# Shaping a nanobody against Endonuclease III

We begin with a 122-residue nanobody that sits against the DNA repair enzyme Endonuclease III, using all three CDR loops and part of its framework.

Target sequence: MPIEIDEVIERLKEEYTDKKTAVMEVSENKDPFMVLISCILSLRTKDEVTAQAAKRLFELAKTPREMLDLDLEEIERAIYPVGFYRKKASQIKEISRELIERYNSKVPDELDELLKLKGVGRKTANIVITIGYGKPGIAVDTHVHRISNRLGLVKTKSPEETELALREILPDKYWIILNDLLVMHGQTICTPISPKCSICPITAYCERVGVDRWR

Starting nanobody: QVQLQESGGGLVQAGGSLRLSCAASGTTLSLYIVGWYRQAPGKEREFVATIYWNGGTYYADSVKGRFTISRDNAKNTVYLQMNSLKPEDTAVYYCAVLGLYSFGGVLRVLYWGQGTQVTVSS

The two are predicted to dock like this:
Amino acid sequence: MPIEIDEVIERLKEEYTDKKTAVMEVSENKDPFMVLISCILSLRTKDEVTAQAAKRLFELAKTPREMLDLDLEEIERAIYPVGFYRKKASQIKEISRELIERYNSKVPDELDELLKLKGVGRKTANIVITIGYGKPGIAVDTHVHRISNRLGLVKTKSPEETELALREILPDKYWIILNDLLVMHGQTICTPISPKCSICPITAYCERVGVDRWR
Amino acid sequence: QVQLQESGGGLVQAGGSLRLSCAASGTTLSLYIVGWYRQAPGKEREFVATIYWNGGTYYADSVKGRFTISRDNAKNTVYLQMNSLKPEDTAVYYCAVLGLYSFGGVLRVLYWGQGTQVTVSS
Repeated sequence: MPIEIDEVIERLKEEYTDKKTAVMEVSENKDPFMVLISCILSLRTKDEVTAQAAKRLFELAKTPREMLDLDLEEIERAIYPVGFYRKKASQIKEISRELIERYNSKVPDELDELLKLKGVGRKTANIVITIGYGKPGIAVDTHVHRISNRLGLVKTKSPEETELALREILPDKYWIILNDLLVMHGQTICTPISPKCSICPITAYCERVGVDRWR
Repeated sequence: QVQLQESGGGLVQAGGSLRLSCAASGTTLSLYIVGWYRQAPGKEREFVATIYWNGGTYYADSVKGRFTISRDNAKNTVYLQMNSLKPEDTAVYYCAVLGLYSFGGVLRVLYWGQGTQVTVSS
């Protein structure tokens, strides 16, 4: 590993200690089924919309059986206006049926089994593993993918390839915190267009791969 | 196999004090936001306090000025000092490791502890 990952982590921690997120009531509910469904609802959908949709849906159904027993239209109304809500409603019912028929109404706790569920990708599966089951995992989104490549930490073409590469090179103690820090970094400093490299706390460790212009 | 083990609970008279500890294995607490939550019988689990990477702290209104969260990174342990205890503080207290790694823009619990009972008699 050519980058001093310990130092990168420490500098990012210092930068993002002053960027408070809402310390919301942690509502929750680590029920893996509810985590899985919430993650599906969140895909390509704003966080506030997802939160309200999840709340409405879980007032109607909290288990695979209850979810399967809802009419498709009931699910659609509950989750509207999440992005692709008709497709997501159908997906949710099919996943519920698969869980009942193949998994004894329990969400699998292994990545490979989660990936067999209709439309469940690696990001969703890693979130279920980590939040639902408390196992190590790394859910790579576009921020983590972009920044990991810009740093020169990996050389990859997709978030999925980046996840696999990071799993190989990072100590697993860093998987969650690096993900969290890079999401915050990508939203504030290392943005998709014209990243703010002049104020970047980790610029000394960054190869700026693919970065033609910065501020 | 992250494990969080709370200790320090027990029975105490109103006005008294307790110090809860949360010791972790399988993870390094200094890499996370860590919180305390509590659950009284028949009620939902509620937020008590959090401590951030930088030592920044936040408290529920019901405990501000009475409770203090702190961290000892060398011992991989987080504490909750509870002073001026009231009967309404009676609950099982849970340590939690939190991440921003969630959908919906809120902190999500990655790991829960097993809980420790605090009972405040009047």

Every structure and every change in binding here is computed, not measured. Numbering runs sequentially along each chain and follows no antibody scheme.

The binder's CDR1 meets target Lys13, Lys173 and Tyr174, while CDR2 lies along target Lys13, Lys20, Thr21 and Val23. CDR3 spreads widely, reaching target Val26, Cys39, Asp47, Ile131 and Asp180. The framework rests on target Val23, Val26 and Lys30.

## 1. p.Tyr58Leu + p.Val106Gly

What happens if we shrink a side chain in each of CDR2 and CDR3? The variant ranks worse than the start. Binder Tyr58 originally leans on target Lys20, while binder Val106 has no stable partner. The variant cannot be placed reliably, so the lost ring and a floppier CDR3 are only possible causes.

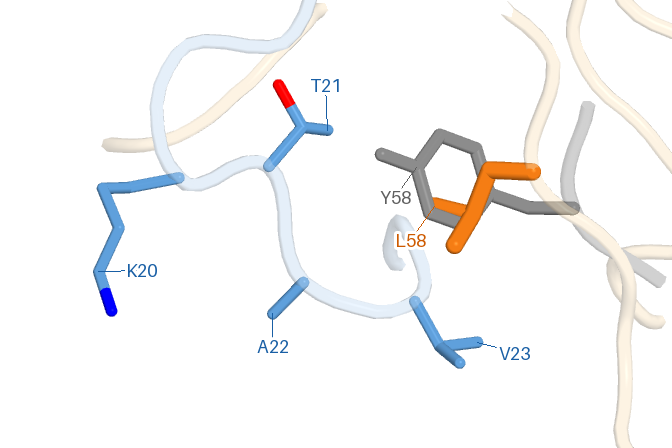
Binder p.Tyr58Leu near target Lys20 and Val23, with the old side chain gray, the new one orange and target residues blue. Each close-up shows one of several predicted models, with close polar atoms joined by dashes; some don't hold up in repeat predictions, and the text doesn't count them.

## 2. p.Asn54Tyr + p.Tyr58Trp

And if both mutations add aromatic bulk to CDR2? This pair scores below the start, which we keep. There, binder Asn54 grazes target Thr17 and binder Tyr58 meets target Lys20. Larger rings may crowd this edge, though no dependable structure emerges to show it.

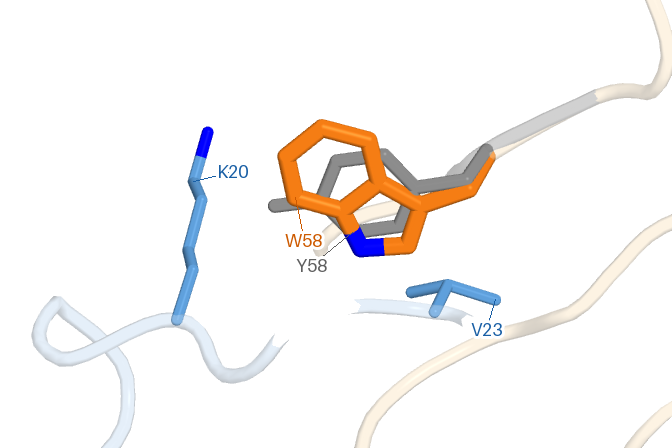
Binder p.Tyr58Trp, laid onto the earlier pose, beside target Lys20 and Val23.

## 3. p.Phe103Ile + p.Leu110Ile

How does CDR3 respond to two isoleucines? It is predicted to bind better, giving us a new best design so far.

Binder Phe103 sits against target Cys39, Ser42 and Ile127, whereas its replacement only brushes Ser42, Ile127 and Ile131. Binder Ile110 stays on target Ile176 but lacks the backbone hydrogen bond to Lys30. Those losses do not explain the gain. It may come from a resettling that brings binder Arg45 onto target Glu28, and binder Val106 onto target Val26 and Ser27.

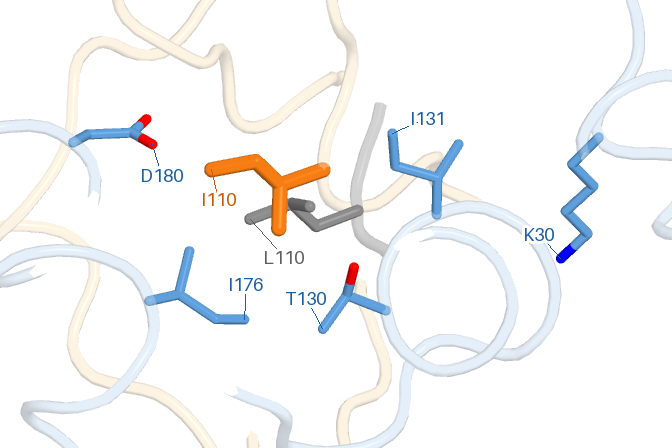
Binder p.Leu110Ile among target Lys30, Thr130, Ile131 and Ile176.

## 4. p.Asn54Ser + p.Leu100Ile

How much do two conservative swaps matter? The result ranks far worse than round 3, with no trustworthy placement. Beforehand, binder Asn54 rests on target Thr17. Binder Leu100, in CDR3, nestles against target Asp180, Leu181 and Met184, and its backbone hydrogen-bonds to Asp180. Isoleucine branches closer to the backbone and might disturb that fit.

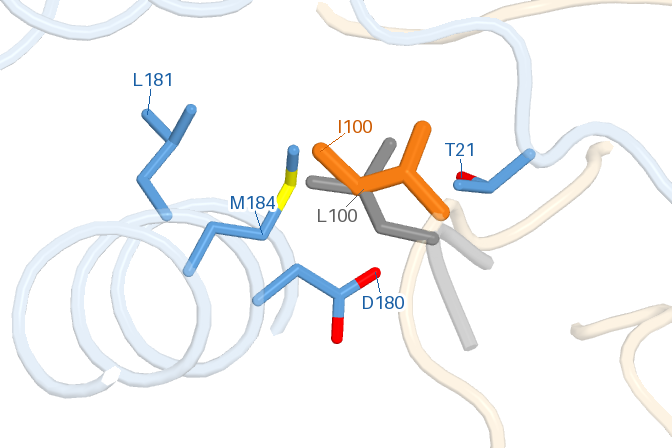
Binder p.Leu100Ile beside target Asp180, Leu181 and Met184.

## 5. p.Leu100Phe + p.Arg108Tyr

What about aromatic rings at these CDR3 positions? They are expected to hurt greatly, and the model finds no convincing arrangement. In the round 3 design, binder Arg108 touches target Ile131 and forms a salt bridge with Asp180, which binder Leu100 also contacts. Tyrosine cannot supply that charge, and the rings may be too bulky here.

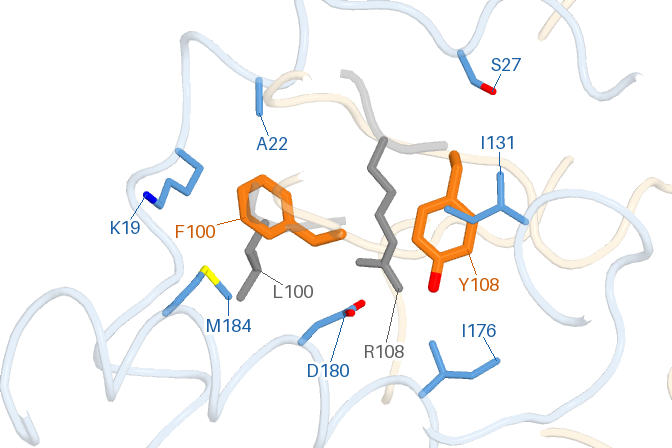
Binder p.Leu100Phe + p.Arg108Tyr near target Ile131, Asp180 and Met184.

## 6. p.Gly104Asn + p.Gly105Asp

Suppose the neighbouring CDR3 glycines acquire side chains: what follows? The variant scores far below round 3, and its position is uncertain. Both glycines skim target Asp47, and the first also skims Ala51. An aspartate could be repelled there, or the loop may need glycine's freedom to turn.

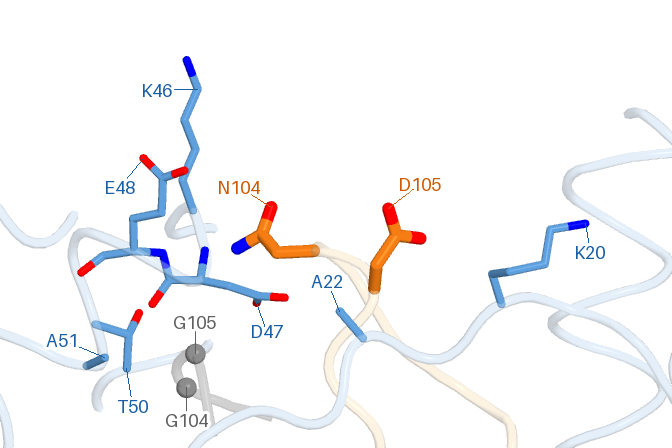
Binder p.Gly104Asn + p.Gly105Asp, laid onto the earlier pose, near target Asp47 and Ala51.

## 7. p.Tyr101Ala + p.Gly104Ala + p.Ile110Thr

Where do three small residues in CDR3 take us? To a design predicted to bind far worse than round 3, with no reliable pose. Binder Tyr101 had covered target Asp180 and Val183, and binder Ile110 had met target Ile176. Trimming both plausibly costs packing, while alanine at binder position 104 may restrict the turn.

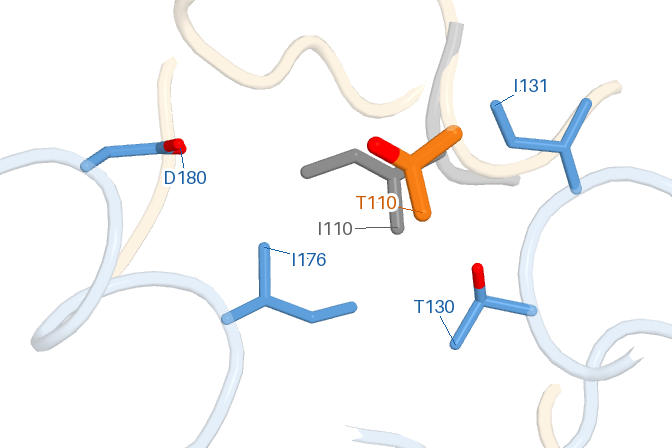
Binder p.Ile110Thr near target Thr130, Ile131 and Ile176.

## 8. p.Tyr101Phe + p.Val106Ile

What if CDR3 loses a hydroxyl and gains a carbon? The modelled interface deteriorates, so round 3 stands. Binder Phe101 keeps target Asp180 but loses Val183. Binder position 106 gives up target Val26 and Ser27 for a glancing touch on Glu25. New packing between binder Tyr52 and target Lys20 apparently does not compensate.

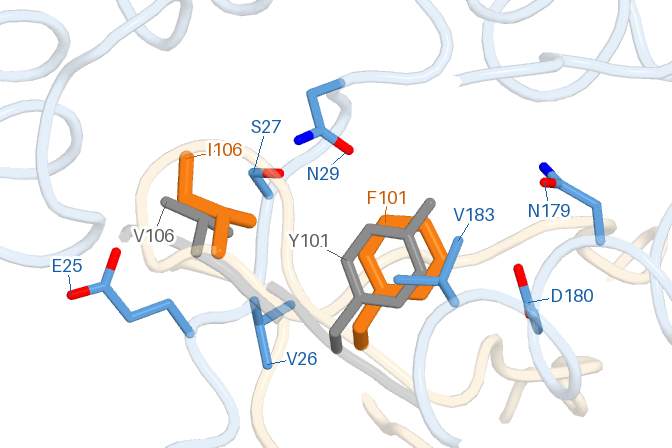
Binder p.Tyr101Phe + p.Val106Ile with target Glu25, Val26, Ser27, Asp180 and Val183.

## 9. p.Leu100Asn + p.Arg108Gln

How do neutral amides fare at the positions from round 5? They rank far better, and both enter the best design so far.

Binder Asn100 gives up leucine's contacts with target Leu181 and Met184, and hydrogen-bonds to Asp180 through its side chain instead of its backbone. Binder Gln108 retains target Ile131 without the salt bridge. Meanwhile, binder Trp53 takes up target Leu181 and Met184, and binder Asn54 bonds to the backbone of target Thr17. Some contacts disappear, including binder Trp53's bond to that threonine.

Perhaps the work is now better divided, with an amide facing the acid and a ring covering the hydrophobic patch. Neither mutation can claim the gain alone.

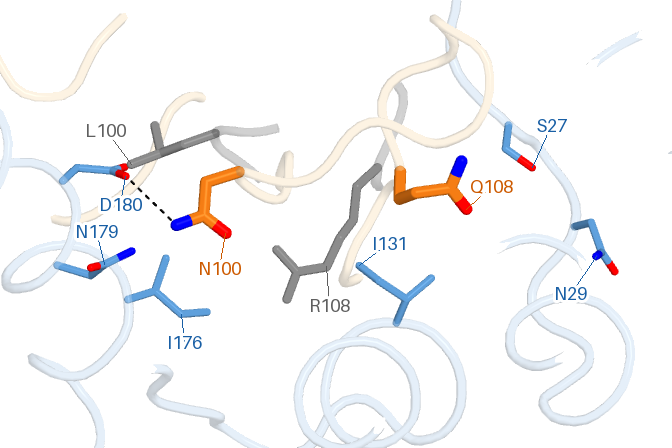
Binder p.Leu100Asn + p.Arg108Gln near target Ile131 and Asp180, with the old binder laid onto the new pose.

## 10. p.Tyr52Phe + p.Asn54Asp

What if CDR2 keeps similar shapes but changes chemistry? The pair scores far below round 9 and finds no settled position. Binder Tyr52 had only light contact with target Lys20, Thr21 and Val23. Binder Asn54 had bonded to the backbone of target Thr17, and aspartate's inability to donate a side-chain hydrogen bond may matter.

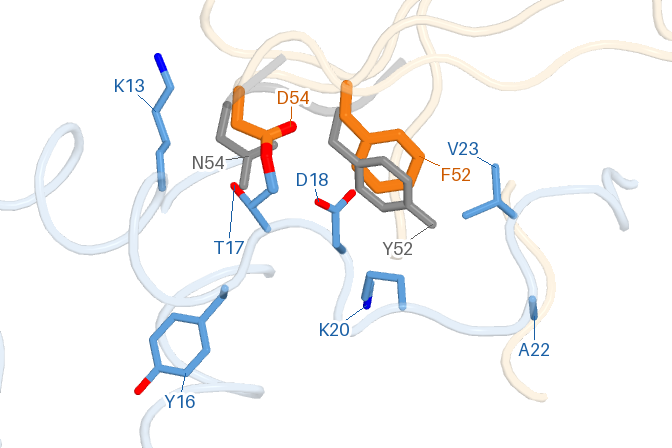
Binder p.Tyr52Phe + p.Asn54Asp near target Thr17, Asp18, Lys20 and Val23.

## 11. p.Tyr52Lys + p.Leu107Ile

How does a charge in CDR2 combine with altered branching in CDR3? The combination is predicted to bind worse than round 9. Binder Lys52 loosely skirts target Thr17, Asp18, Lys20 and Thr21, losing tyrosine's touch on Val23. Binder Ile107 preserves the backbone bonds to target Glu25 and Ser27, keeps Val26 and adds Val23. These contacts offer no clear explanation.

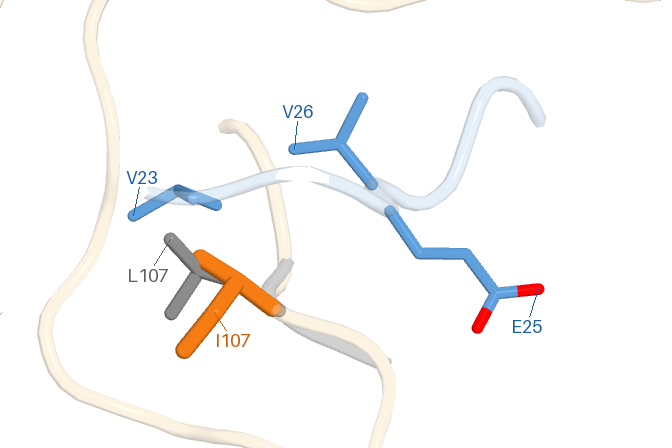
Binder p.Leu107Ile beside target Val23, Glu25 and Val26.

## 12. p.Asn100Glu + p.Gly104Phe + p.Ile110Asn

What do an acid, a ring and an amide do to CDR3? Together they rank far worse than round 9, leaving no credible pose. Binder Glu100 could repel target Asp180, asparagine's hydrogen-bond partner. Binder Phe104 may crowd target Asp47, Thr50 and Ala51, and binder Asn110 replaces a hydrophobic side chain that lay against target Thr130.

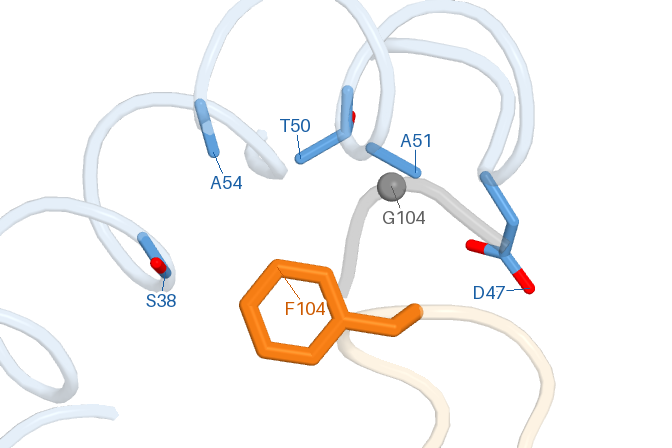
Binder p.Gly104Phe near target Asp47, Thr50 and Ala51.

## 13. p.Thr50Phe + p.Leu107Met

And a ring in CDR2 with a flexible chain in CDR3? The modelled interface deteriorates sharply from round 9. The faint contact at binder position 50 shifts from target Val23 to Met24. Binder Met107 holds target Glu25 and Val26 but loses the backbone bond to Ser27. Binder Asn54 and Asn100 also lose their hydrogen bonds, suggesting that the disturbance spreads.

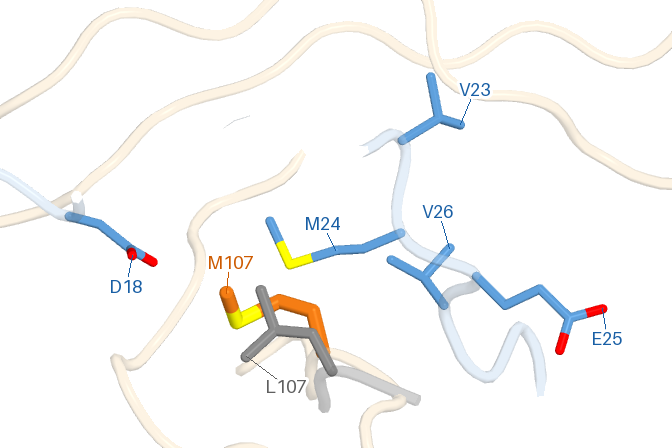
Binder p.Leu107Met beside target Val23, Met24, Glu25 and Val26.

## 14. p.Leu31Asp + p.Tyr52Arg

What comes of putting opposite charges in CDR1 and CDR2? Predicted binding is far worse than in round 9, and the placement is unresolved. Binder Leu31 had nestled against target Lys173, Tyr174 and Ile177, a largely nonpolar seat that probably suits aspartate poorly. Binder Arg52 replaces a ring that lightly touched target Lys20, Thr21 and Val23, and it may contribute too.

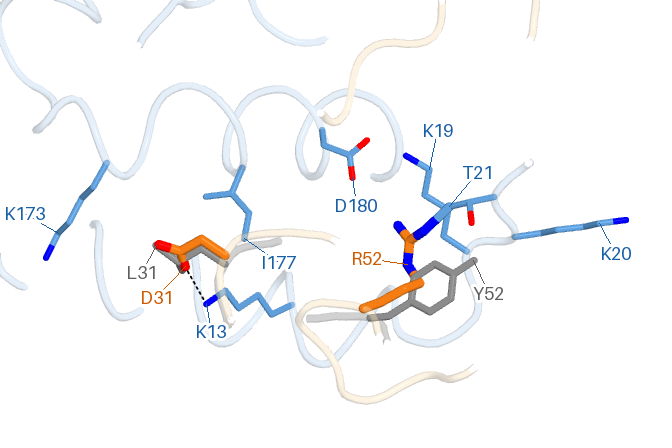
Binder p.Leu31Asp + p.Tyr52Arg with target Lys20, Thr21, Lys173 and Ile177.

## 15. p.Tyr32Gln + p.Val109Pro

How about glutamine in CDR1 and proline in CDR3? This variant scores far below round 9, which remains the best design so far. Binder position 32 loosens its contact with target Ile176. Binder Val109 had packed against target Val26 and made a backbone hydrogen bond to Lys30, whereas proline merely brushes Ser27 and Ile131. Its rigid ring may reshape the loop, and binder Arg45 also lets go of target Glu28.

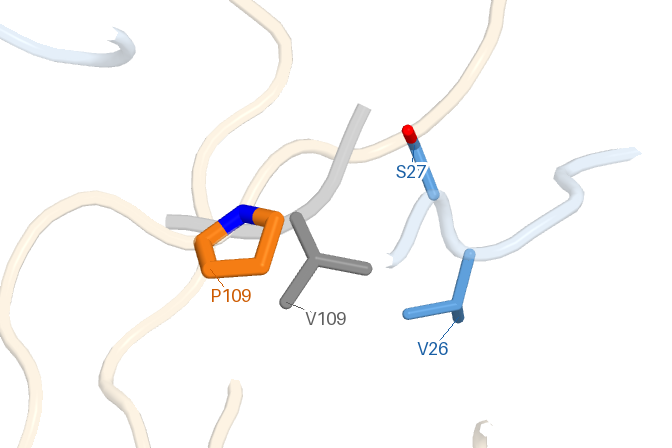
Binder p.Val109Pro beside target Val26 and Ser27.

## 16. p.Trp53Phe + p.Ile103Phe + p.Val106Arg

What if we shrink a CDR2 ring, restore a CDR3 ring and add an arginine? The trio is expected to help relative to round 9, and we keep it.

Binder Phe53 retains target Lys13, Ile177, Asp180 and Leu181, trading Met184 for Tyr16. Binder Phe103 adds target Val35 and Ile127 to the Ser38 and Cys39 that isoleucine meets in round 9's design. Binder Arg106 keeps valine's packing, adding a salt bridge to target Glu25 and a hydrogen bond to the backbone of Val26. Any of these could contribute.

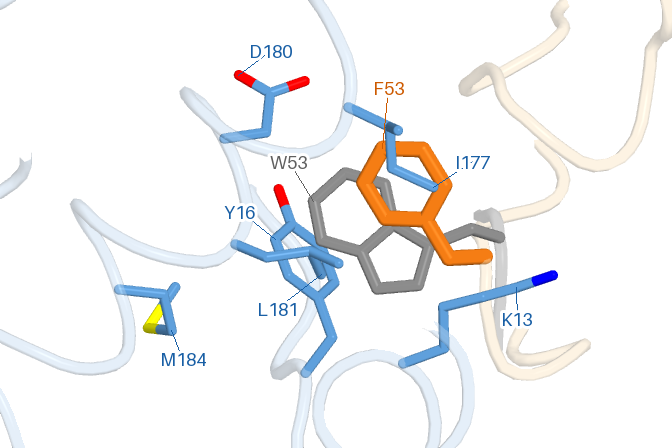
Binder p.Trp53Phe among target Lys13, Tyr16, Ile177, Asp180, Leu181 and Met184.

## The resulting design

Round 16 gives the best design overall, ranking far better than the start. It carries p.Trp53Phe + p.Leu100Asn + p.Val106Arg + p.Arg108Gln + p.Leu110Ile, with binder position 103 back at phenylalanine.

Final nanobody: QVQLQESGGGLVQAGGSLRLSCAASGTTLSLYIVGWYRQAPGKEREFVATIYFNGGTYYADSVKGRFTISRDNAKNTVYLQMNSLKPEDTAVYYCAVLGNYSFGGRLQVIYWGQGTQVTVSS

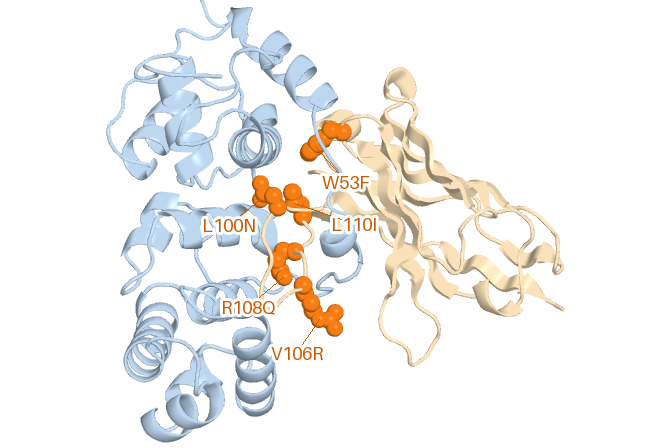
The final complex, with the target pale blue, the binder pale orange and side chains that differ from the start as orange spheres.

## What does this target want?

Mutations always came in groups, so preferences at single positions are inferences. Around target Asp180 and Ile131, the predictions favor neutral amides at binder positions 100 and 108. They favor hydrophobic side chains on the surrounding helices: binder Leu31 and Phe53 by target Ile177, binder Ile110 on target Ile176, and phenylalanine or isoleucine at binder position 103 near target Cys39.

Along target Val23 to Lys30, they favor binder Leu107 and Val109 with their backbone hydrogen bonds intact, supported by framework aromatics. Binder Arg106 and Arg45 complement the charges of target Glu25 and Glu28.

The predictions disfavor combinations that replace binder Gly104, Gly105, Asn54 or the tyrosines at 32, 52, 58 and 101. They also disfavor those placing an acid at binder position 31 or 100, a bulky ring at 50 or 100, or proline at 109.